Designing a minibinder against a putative viral endodeoxyribonuclease

The surface our binder covers is a strand bearing hydrophobic side chains, with a lysine-rich loop at its end and the face of a helix alongside. It belongs to a putative crossover junction endodeoxyribonuclease from Prokaryotic dsDNA virus sp.

Here is the target: MSKVLRIDCPVVVLIPRKTKEPKKFRVNLNYTNNAHYLEYNKAKKLFKDMVEQILKDTGQDHIKFTKPVDVTAKLYKQSRRRSDKHNFIAANTKFLYDALTELGVLIDDNDDYVKMEVLHETEVDKDNPRVSYVFTERDEV

And here is the starting design, a helical minibinder of 67 residues: QPEHFTEKALRDFFRIAAEEMSDSQAVLQLRVFAKDYNLSDAARALLAELQREHGFSESLVRLFENQ

Computed backbone of the complex, before any changes:
Amino acid sequence: MSKVLRIDCPVVVLIPRKTKEPKKFRVNLNYTNNAHYLEYNKAKKLFKDMVEQILKDTGQDHIKFTKPVDVTAKLYKQSRRRSDKHNFIAANTKFLYDALTELGVLIDDNDDYVKMEVLHETEVDKDNPRVSYVFTERDEV
Amino acid sequence: QPEHFTEKALRDFFRIAAEEMSDSQAVLQLRVFAKDYNLSDAARALLAELQREHGFSESLVRLFENQ
Repeated sequence: MSKVLRIDCPVVVLIPRKTKEPKKFRVNLNYTNNAHYLEYNKAKKLFKDMVEQILKDTGQDHIKFTKPVDVTAKLYKQSRRRSDKHNFIAANTKFLYDALTELGVLIDDNDDYVKMEVLHETEVDKDNPRVSYVFTERDEV
Repeated sequence: QPEHFTEKALRDFFRIAAEEMSDSQAVLQLRVFAKDYNLSDAARALLAELQREHGFSESLVRLFENQ
């Protein structure tokens, strides 16, 4: 039986501030390319901590891929406003791959371990914007 | 050094989260950063009210008890 990991990831990370409203860190290339280094690193850490907690909450914290994986990703947008889905998915996927590698779920995120990547057609879900992923371990290398 | 999460900060968090994400995602993000913060007494009372309003099964206040 091939191992499968399913995870829904946030598209906005709220960075708390002591006396001001939280800062919205949007996980897309337009935002991340312009973010201050310290803010970027804080958002990545919070994102990784969220991934870890999601895996625990969904009973997937024991999954460790020892073979290459195929990945599908689907963006659920908050509105029908035109947007470059690649900017959202590329940034989100990089945060997720870094998190899963650091958590030991993936051996590495290079071409040897992440093989096929498929982007589904986008959908609108106003109340629950997210990127939904499925990681499927290959039976053979 | 520990920081205290004020009532205003908590109100602002949930106000912004309601515009950007689902309630379950908002609670997830709160759980994650609760590790770095303590609650003021006013914020603790507010969090208990928000627990009831949103119908969350898990006590939100308990998220901060394991700091």

Every structure here is predicted, and every binding outcome is inferred from those predictions, with nothing measured. A script makes each variant from the best design so far, the incumbent. Mutations are always in the binder, and the residues they touch are always the target's.

1. We begin with E3I/S22T/Q25H. E3 grazes target K18, S22 hydrogen-bonds to target D127 and N128, and Q25 rests on target P10. Computed binding goes down. H25 adds contacts with target D8 and C9, but I3 finds no lasting partner and T22 loses both hydrogen bonds, which may be the greater cost.

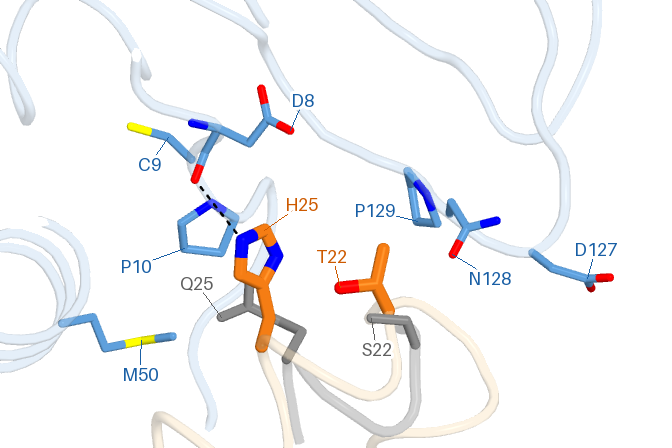
Q25H and S22T near target P10, D127 and N128, with old side chains gray, new ones orange and target residues blue. These views use one predicted model apiece and draw its polar contacts as dashes; the text counts only contacts that most of the models share.

2. Next comes S22Y/Q29K. S22 bonds to the target's D127–N128 loop, and Q29, on helix 2, to the backbone of target V12 and L14. The pair is predicted to diminish binding greatly. No reliable complex emerges, so we can only suspect crowding by tyrosine or a lysine charge in hydrophobic surroundings.

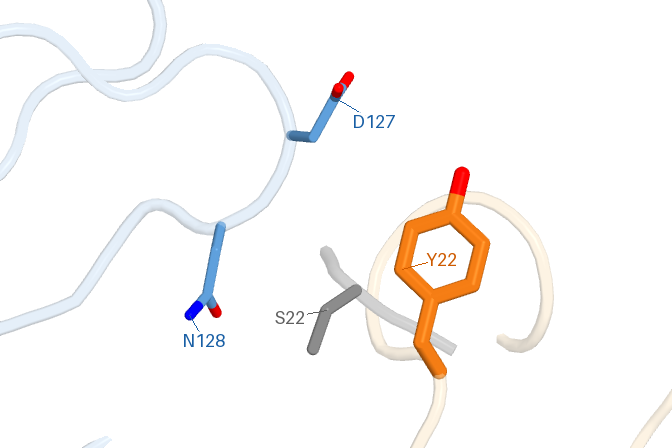
S22Y, laid onto the incumbent's pose, beside target D127 and N128.

3. Consider I16V/R31K/F33Y. I16 lies against target L14, E21, P22 and K24, R31 pairs with target D57, and F33 touches target P16. Computed binding is essentially unchanged, and the incumbent stays. V16 and K31 keep the same partners, as conservative replacements often do. Y33 adds a hydrogen bond to the target L14 backbone, without net benefit to the variant.

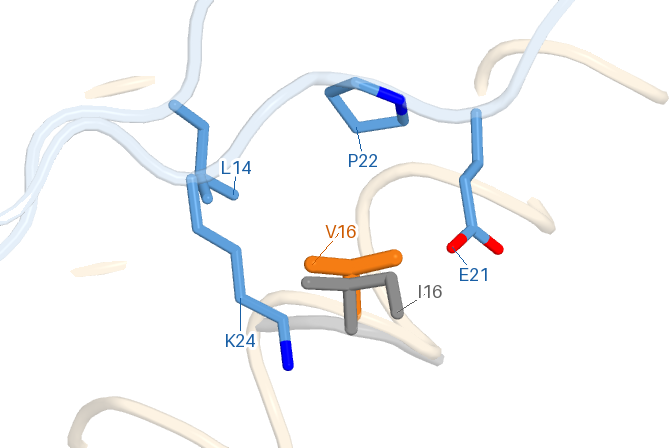
I16V among target L14, E21, P22 and K24.

4. In F13K/R15E/R31M, the original F13 covers target L14 and P22, while R15 and R31 form salt bridges with target E21 and D57. Computed binding goes down sharply, and the binder cannot be placed with confidence. Plausibly, charging a hydrophobic contact while removing two complementary charges is too much.

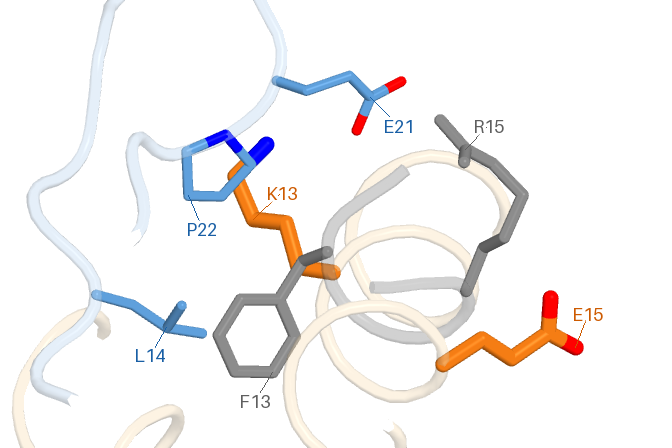
F13K and R15E with target L14, E21 and P22.

5. Now take Q1G/I16V/Q29H. Q1 has no regular partner, I16 sits by target L14 and P22, and Q29 bonds to the target strand. This is predicted to boost binding, and it becomes the incumbent. V16 keeps its partners, while H29 retains the bond to target L14 and also packs against it. That dual role may help, though no mutation is tested alone.

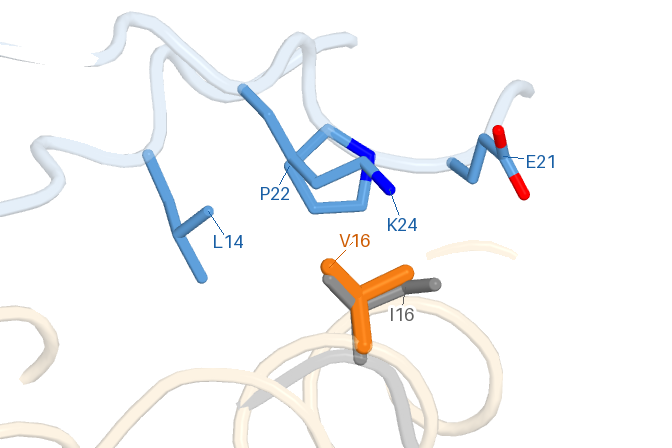
I16V against target L14, E21, P22 and K24.

6. With T6Y/L28Y/H29M, we alter T6, bonded to the target K18 backbone, L28, nestled against target M50, Q53 and I54, and H29, bonded to target L14. Computed binding goes far down. Y6 disengages, Y28 leaves target M50, and M29 packs without a hydrogen bond. Losing these backbone anchors probably contributes.

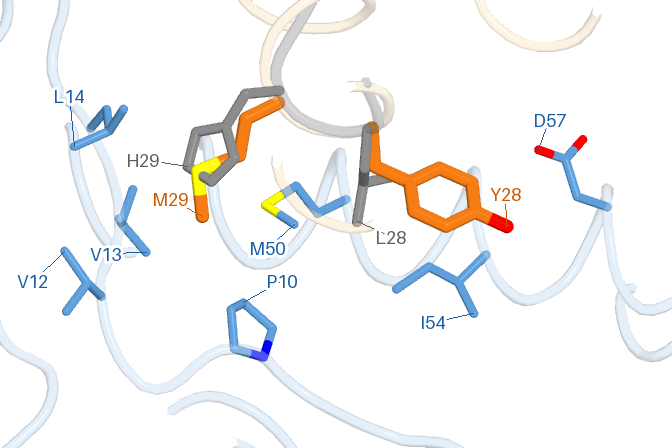
H29M and L28Y near target L14, M50, I54 and D57.

7. E3Q/R15V/E19A replaces three charged residues. E3 pairs with target K18, R15 with target E21, and the E19 backbone bonds to target Q78. The variant is predicted to diminish binding. A19 preserves the backbone bond, so the two missing salt bridges are the likelier cause.

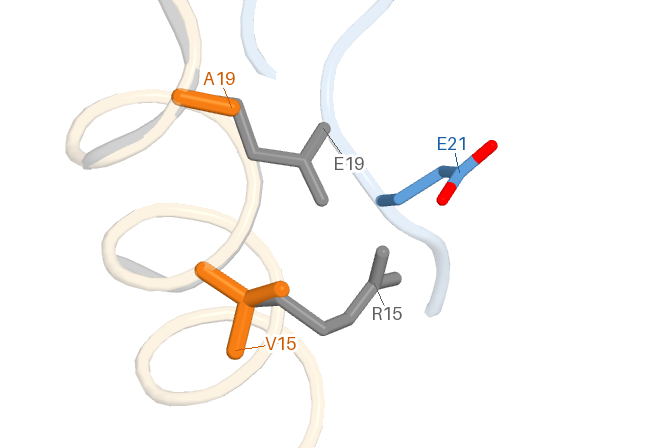
E19A and R15V with target E21.

8. We turn to E19Q/M21F/V32Y. E19 bonds to target Q78, M21 touches target V12 and L14, and V32 meets target D49 and M50. Computed binding goes down steeply. There is no trustworthy pose to inspect, but two new aromatic rings may exceed the available room.

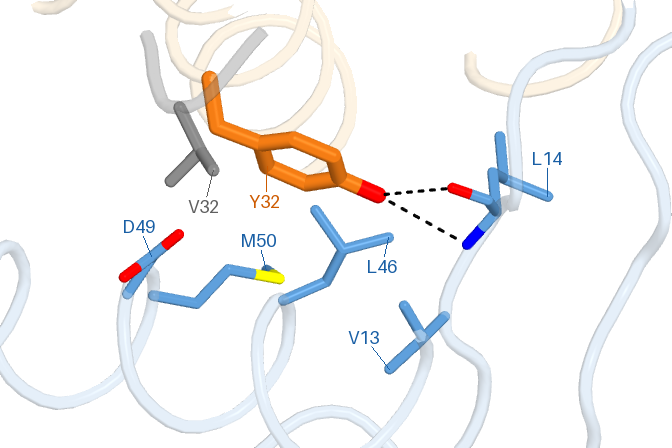
V32Y near target L46, D49 and M50.

9. What about A9I/D12W/Y37L? A9 contacts target T19, D12 target E21, and Y37 target P16. These mutations are predicted to diminish binding severely. W12 spreads across target T19 to E21, but I9 only brushes target K18 and L37 loses touch. Perhaps the added bulk on helix 1 fits the target loop poorly.

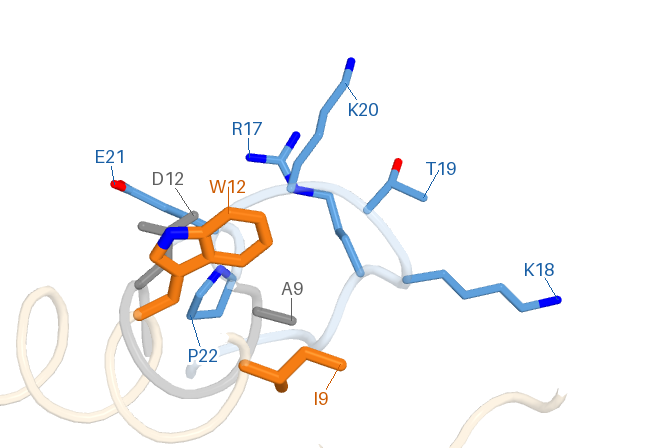
D12W and A9I along target R17 to P22.

10. H29F/L30M changes two neighbors. H29 bonds to target L14 and touches target M50, while L30 makes no consistent contact. Computed binding goes up, and both mutations carry forward. F29 lies against target V13, L14 and M50, and M30 stays off the interface. Hydrophobic packing can apparently stand in for the hydrogen bond.

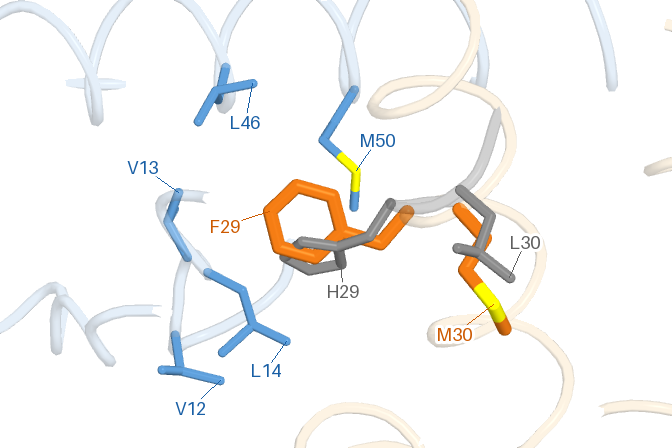
H29F and L30M near target V13, L14 and M50.

11. In M21I/L28P/F29W, the outgoing M21 and F29 share target L14, and L28 leans on the target helix. Computed binding goes down a long way. I21 hardly makes contact, W29 shifts toward target P16 and L46, and binder V32 loses its packing. Proline may distort helix 2, and tryptophan may be too large.

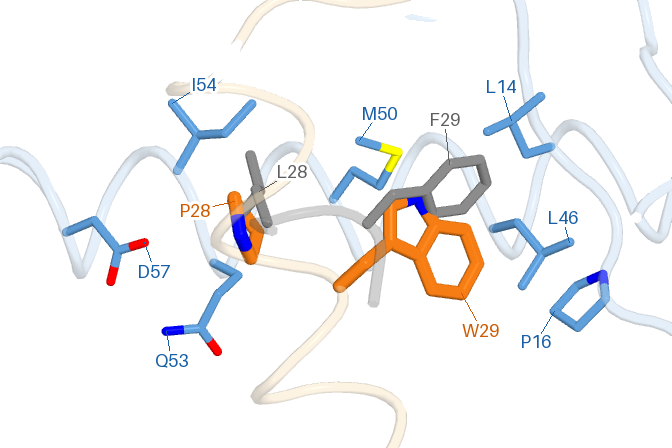
F29W and L28P with target P16, L46, M50 and I54.

12. Next is F29Q/M30L/D36R. F29 covers target V13, L14 and M50, M30 has no partner, and D36 pairs with target K45. This is predicted to diminish binding. Q29 regains its backbone bonds but packs less, and R36 pairs with target D49 while approaching the positive K45. Either trade could be responsible.

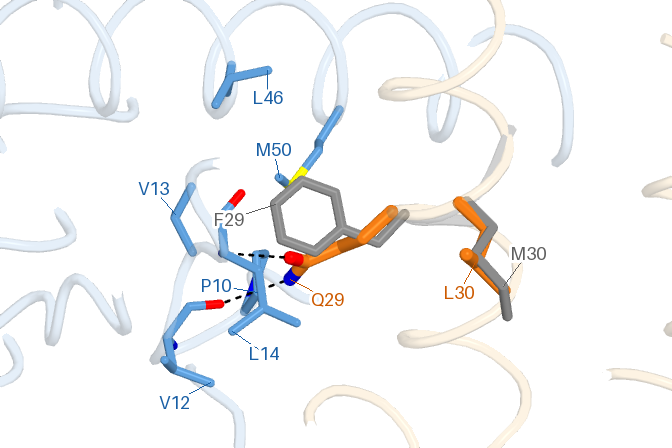
F29Q and M30L near target V12, V13, L14 and M50.

13. F13W/L28E/F33E acts on F13, over target L14, P16 and P22, on L28, against the target helix, and on F33, beside target P16. Computed binding goes down drastically, leaving no dependable pose. Glutamates are probably poor substitutes on these largely nonpolar patches.

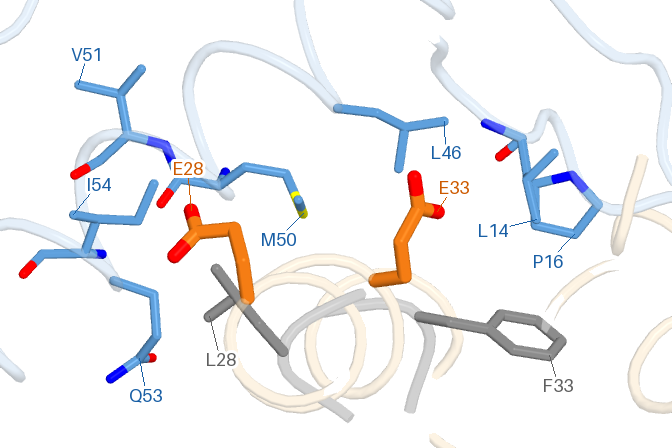
L28E and F33E, laid onto the incumbent's pose, near target P16, M50 and I54.

14. Take F5A/L28R/D36N. F5 lies along target P16 to K18, L28 meets target M50, Q53 and I54, and D36 pairs with target K45. The set is predicted to diminish binding greatly. R28 gains a salt bridge to target D57, but A5 and N36 disengage and binder T6 loses its hydrogen bonds. Releasing the binder's N-terminal loop likely matters.

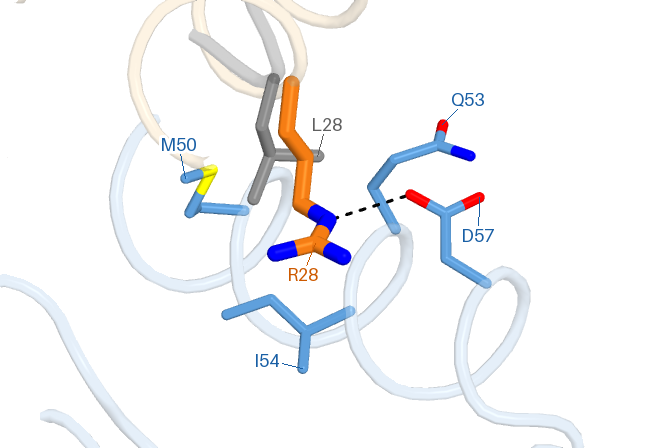
L28R beside target M50, Q53, I54 and D57.

15. In E7D/F29H/S40D, only F29 starts with steady contacts, on target V13, L14 and M50. Computed binding goes up, giving a new incumbent. H29 keeps all three partners and adds the bond to the target L14 backbone, while D7 and D40 remain unengaged. Since the reverse swap accompanies a gain in variant 10, we cannot simply credit histidine.

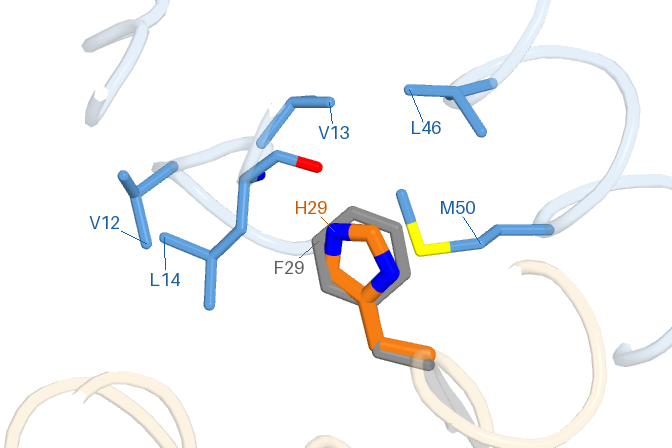
F29H with target V13, L14 and M50.

16. Now comes F5L/Q25F/V32K. F5 spans target P16 to K18, Q25 touches target P10, and V32 contacts target D49 and M50. Computed binding goes down sharply. F25 gains partners and K32 pairs with target D49, yet L5 retains only target K18, and binder E3 and R31 lose their salt bridges. The local gains seem to cost the wider fit.

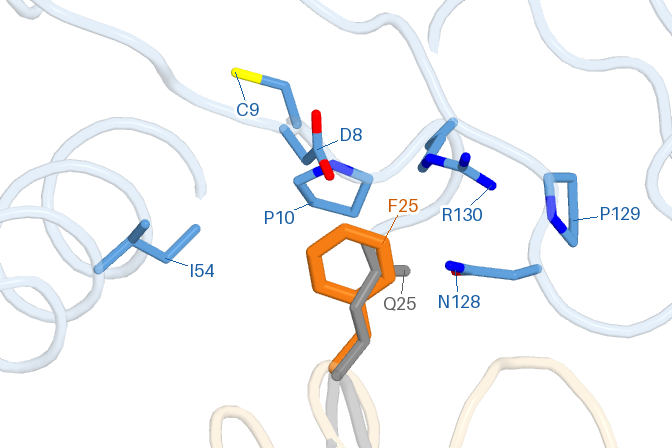
Q25F among target D8, C9, P10 and R130.

17. For E3R/M21F/L63A, E3 begins paired with target K18, M21 rests on target V12, and L63, on helix 4, is off the interface. The variant is predicted to diminish binding severely. R3 forfeits the salt bridge, F21 reaches target L14, and binder H29 loses its hydrogen bond. Charge reversal, crowding or a loosened binder fold could each contribute.

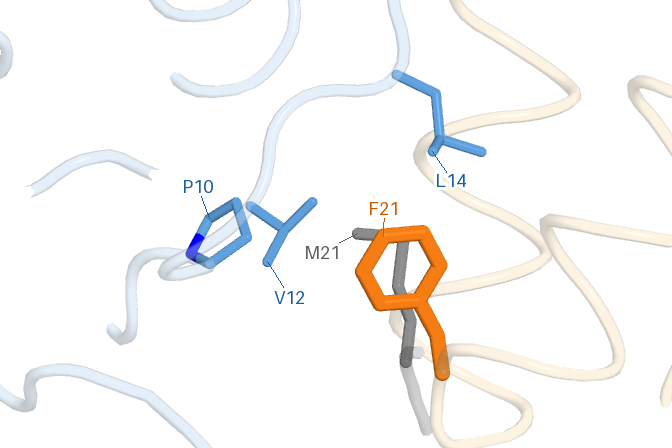
M21F near target P10, V12 and L14.

18. Q25I/V32P/D36F runs along helix 2, where Q25 meets target P10, V32 target D49 and M50, and D36 target K45. Computed binding goes far down. I25 keeps its partner, but P32 and F36 hold none. A helix disrupted by proline and a lost salt bridge are plausible explanations.

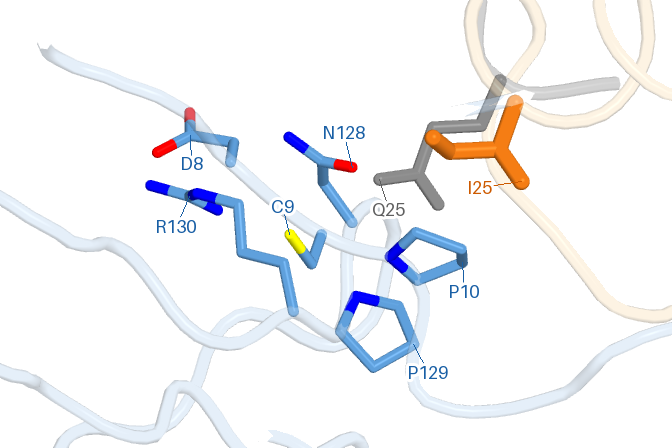
Q25I near target P10, N128 and P129.

19. Consider T6S/D7E/H29Q. T6 bonds to target K18 and touches target T19, D7 is unengaged, and H29 bonds to target L14. Computed binding holds about level, so the incumbent remains. S6 keeps the hydrogen bonds and Q29 bonds to target V12 and L14, suggesting that similar polar groups can do these jobs.

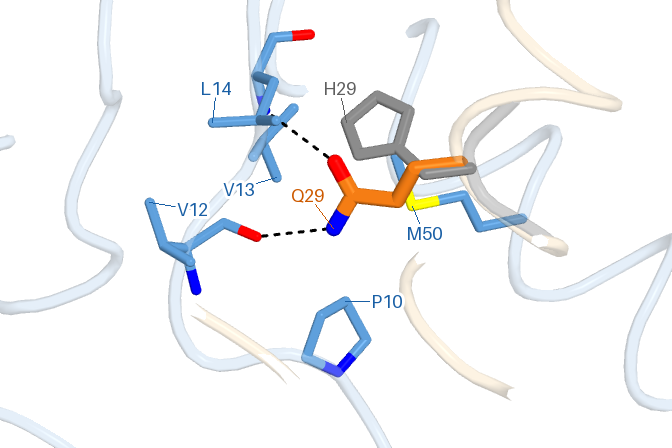
H29Q with target V12, V13, L14 and M50.

The best design overall is variant 15, which carries Q1G/E7D/I16V/Q29H/L30M/S40D. It is predicted to bind far better than the start, through a confidently modelled interface.

Its sequence is: GPEHFTDKALRDFFRVAAEEMSDSQAVLHMRVFAKDYNLDDAARALLAELQREHGFSESLVRLFENQ

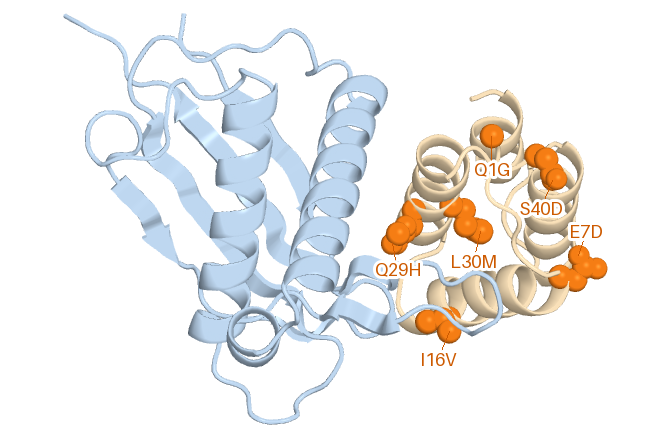
The final complex, with the target pale blue, the binder pale orange and side chains that differ from the start as orange spheres.

So what does this target want? Because mutations come in groups, our answers are inferences. The predictions favor a hydrophobic center: binder F13 and valine or isoleucine at 16 over target L14 and P22, aromatics at binder 5, 33 and 37 around target P16, and binder L28 and V32 against target M50. Binder position 29, between the target's strand and helix, accepts histidine, phenylalanine or glutamine, with histidine both packing on the strand and hydrogen-bonding to it.

Around the rim, the predictions favor a small hydroxyl side chain at binder 6, serine at 22, and complementary charges: binder E3 with target K18, R15 with target E21, a positive residue at 31 with target D57, and D36 with target K45. Binder E20 pairs with target K24 and R26, though it is never varied.

They disfavor variants with proline in helix 2, charges at binder 13, 28, 29, 32 or 33, or extra bulk at 9, 12, 21 and 22. On this surface, new contacts seldom improve computed binding when they come at the expense of established anchors.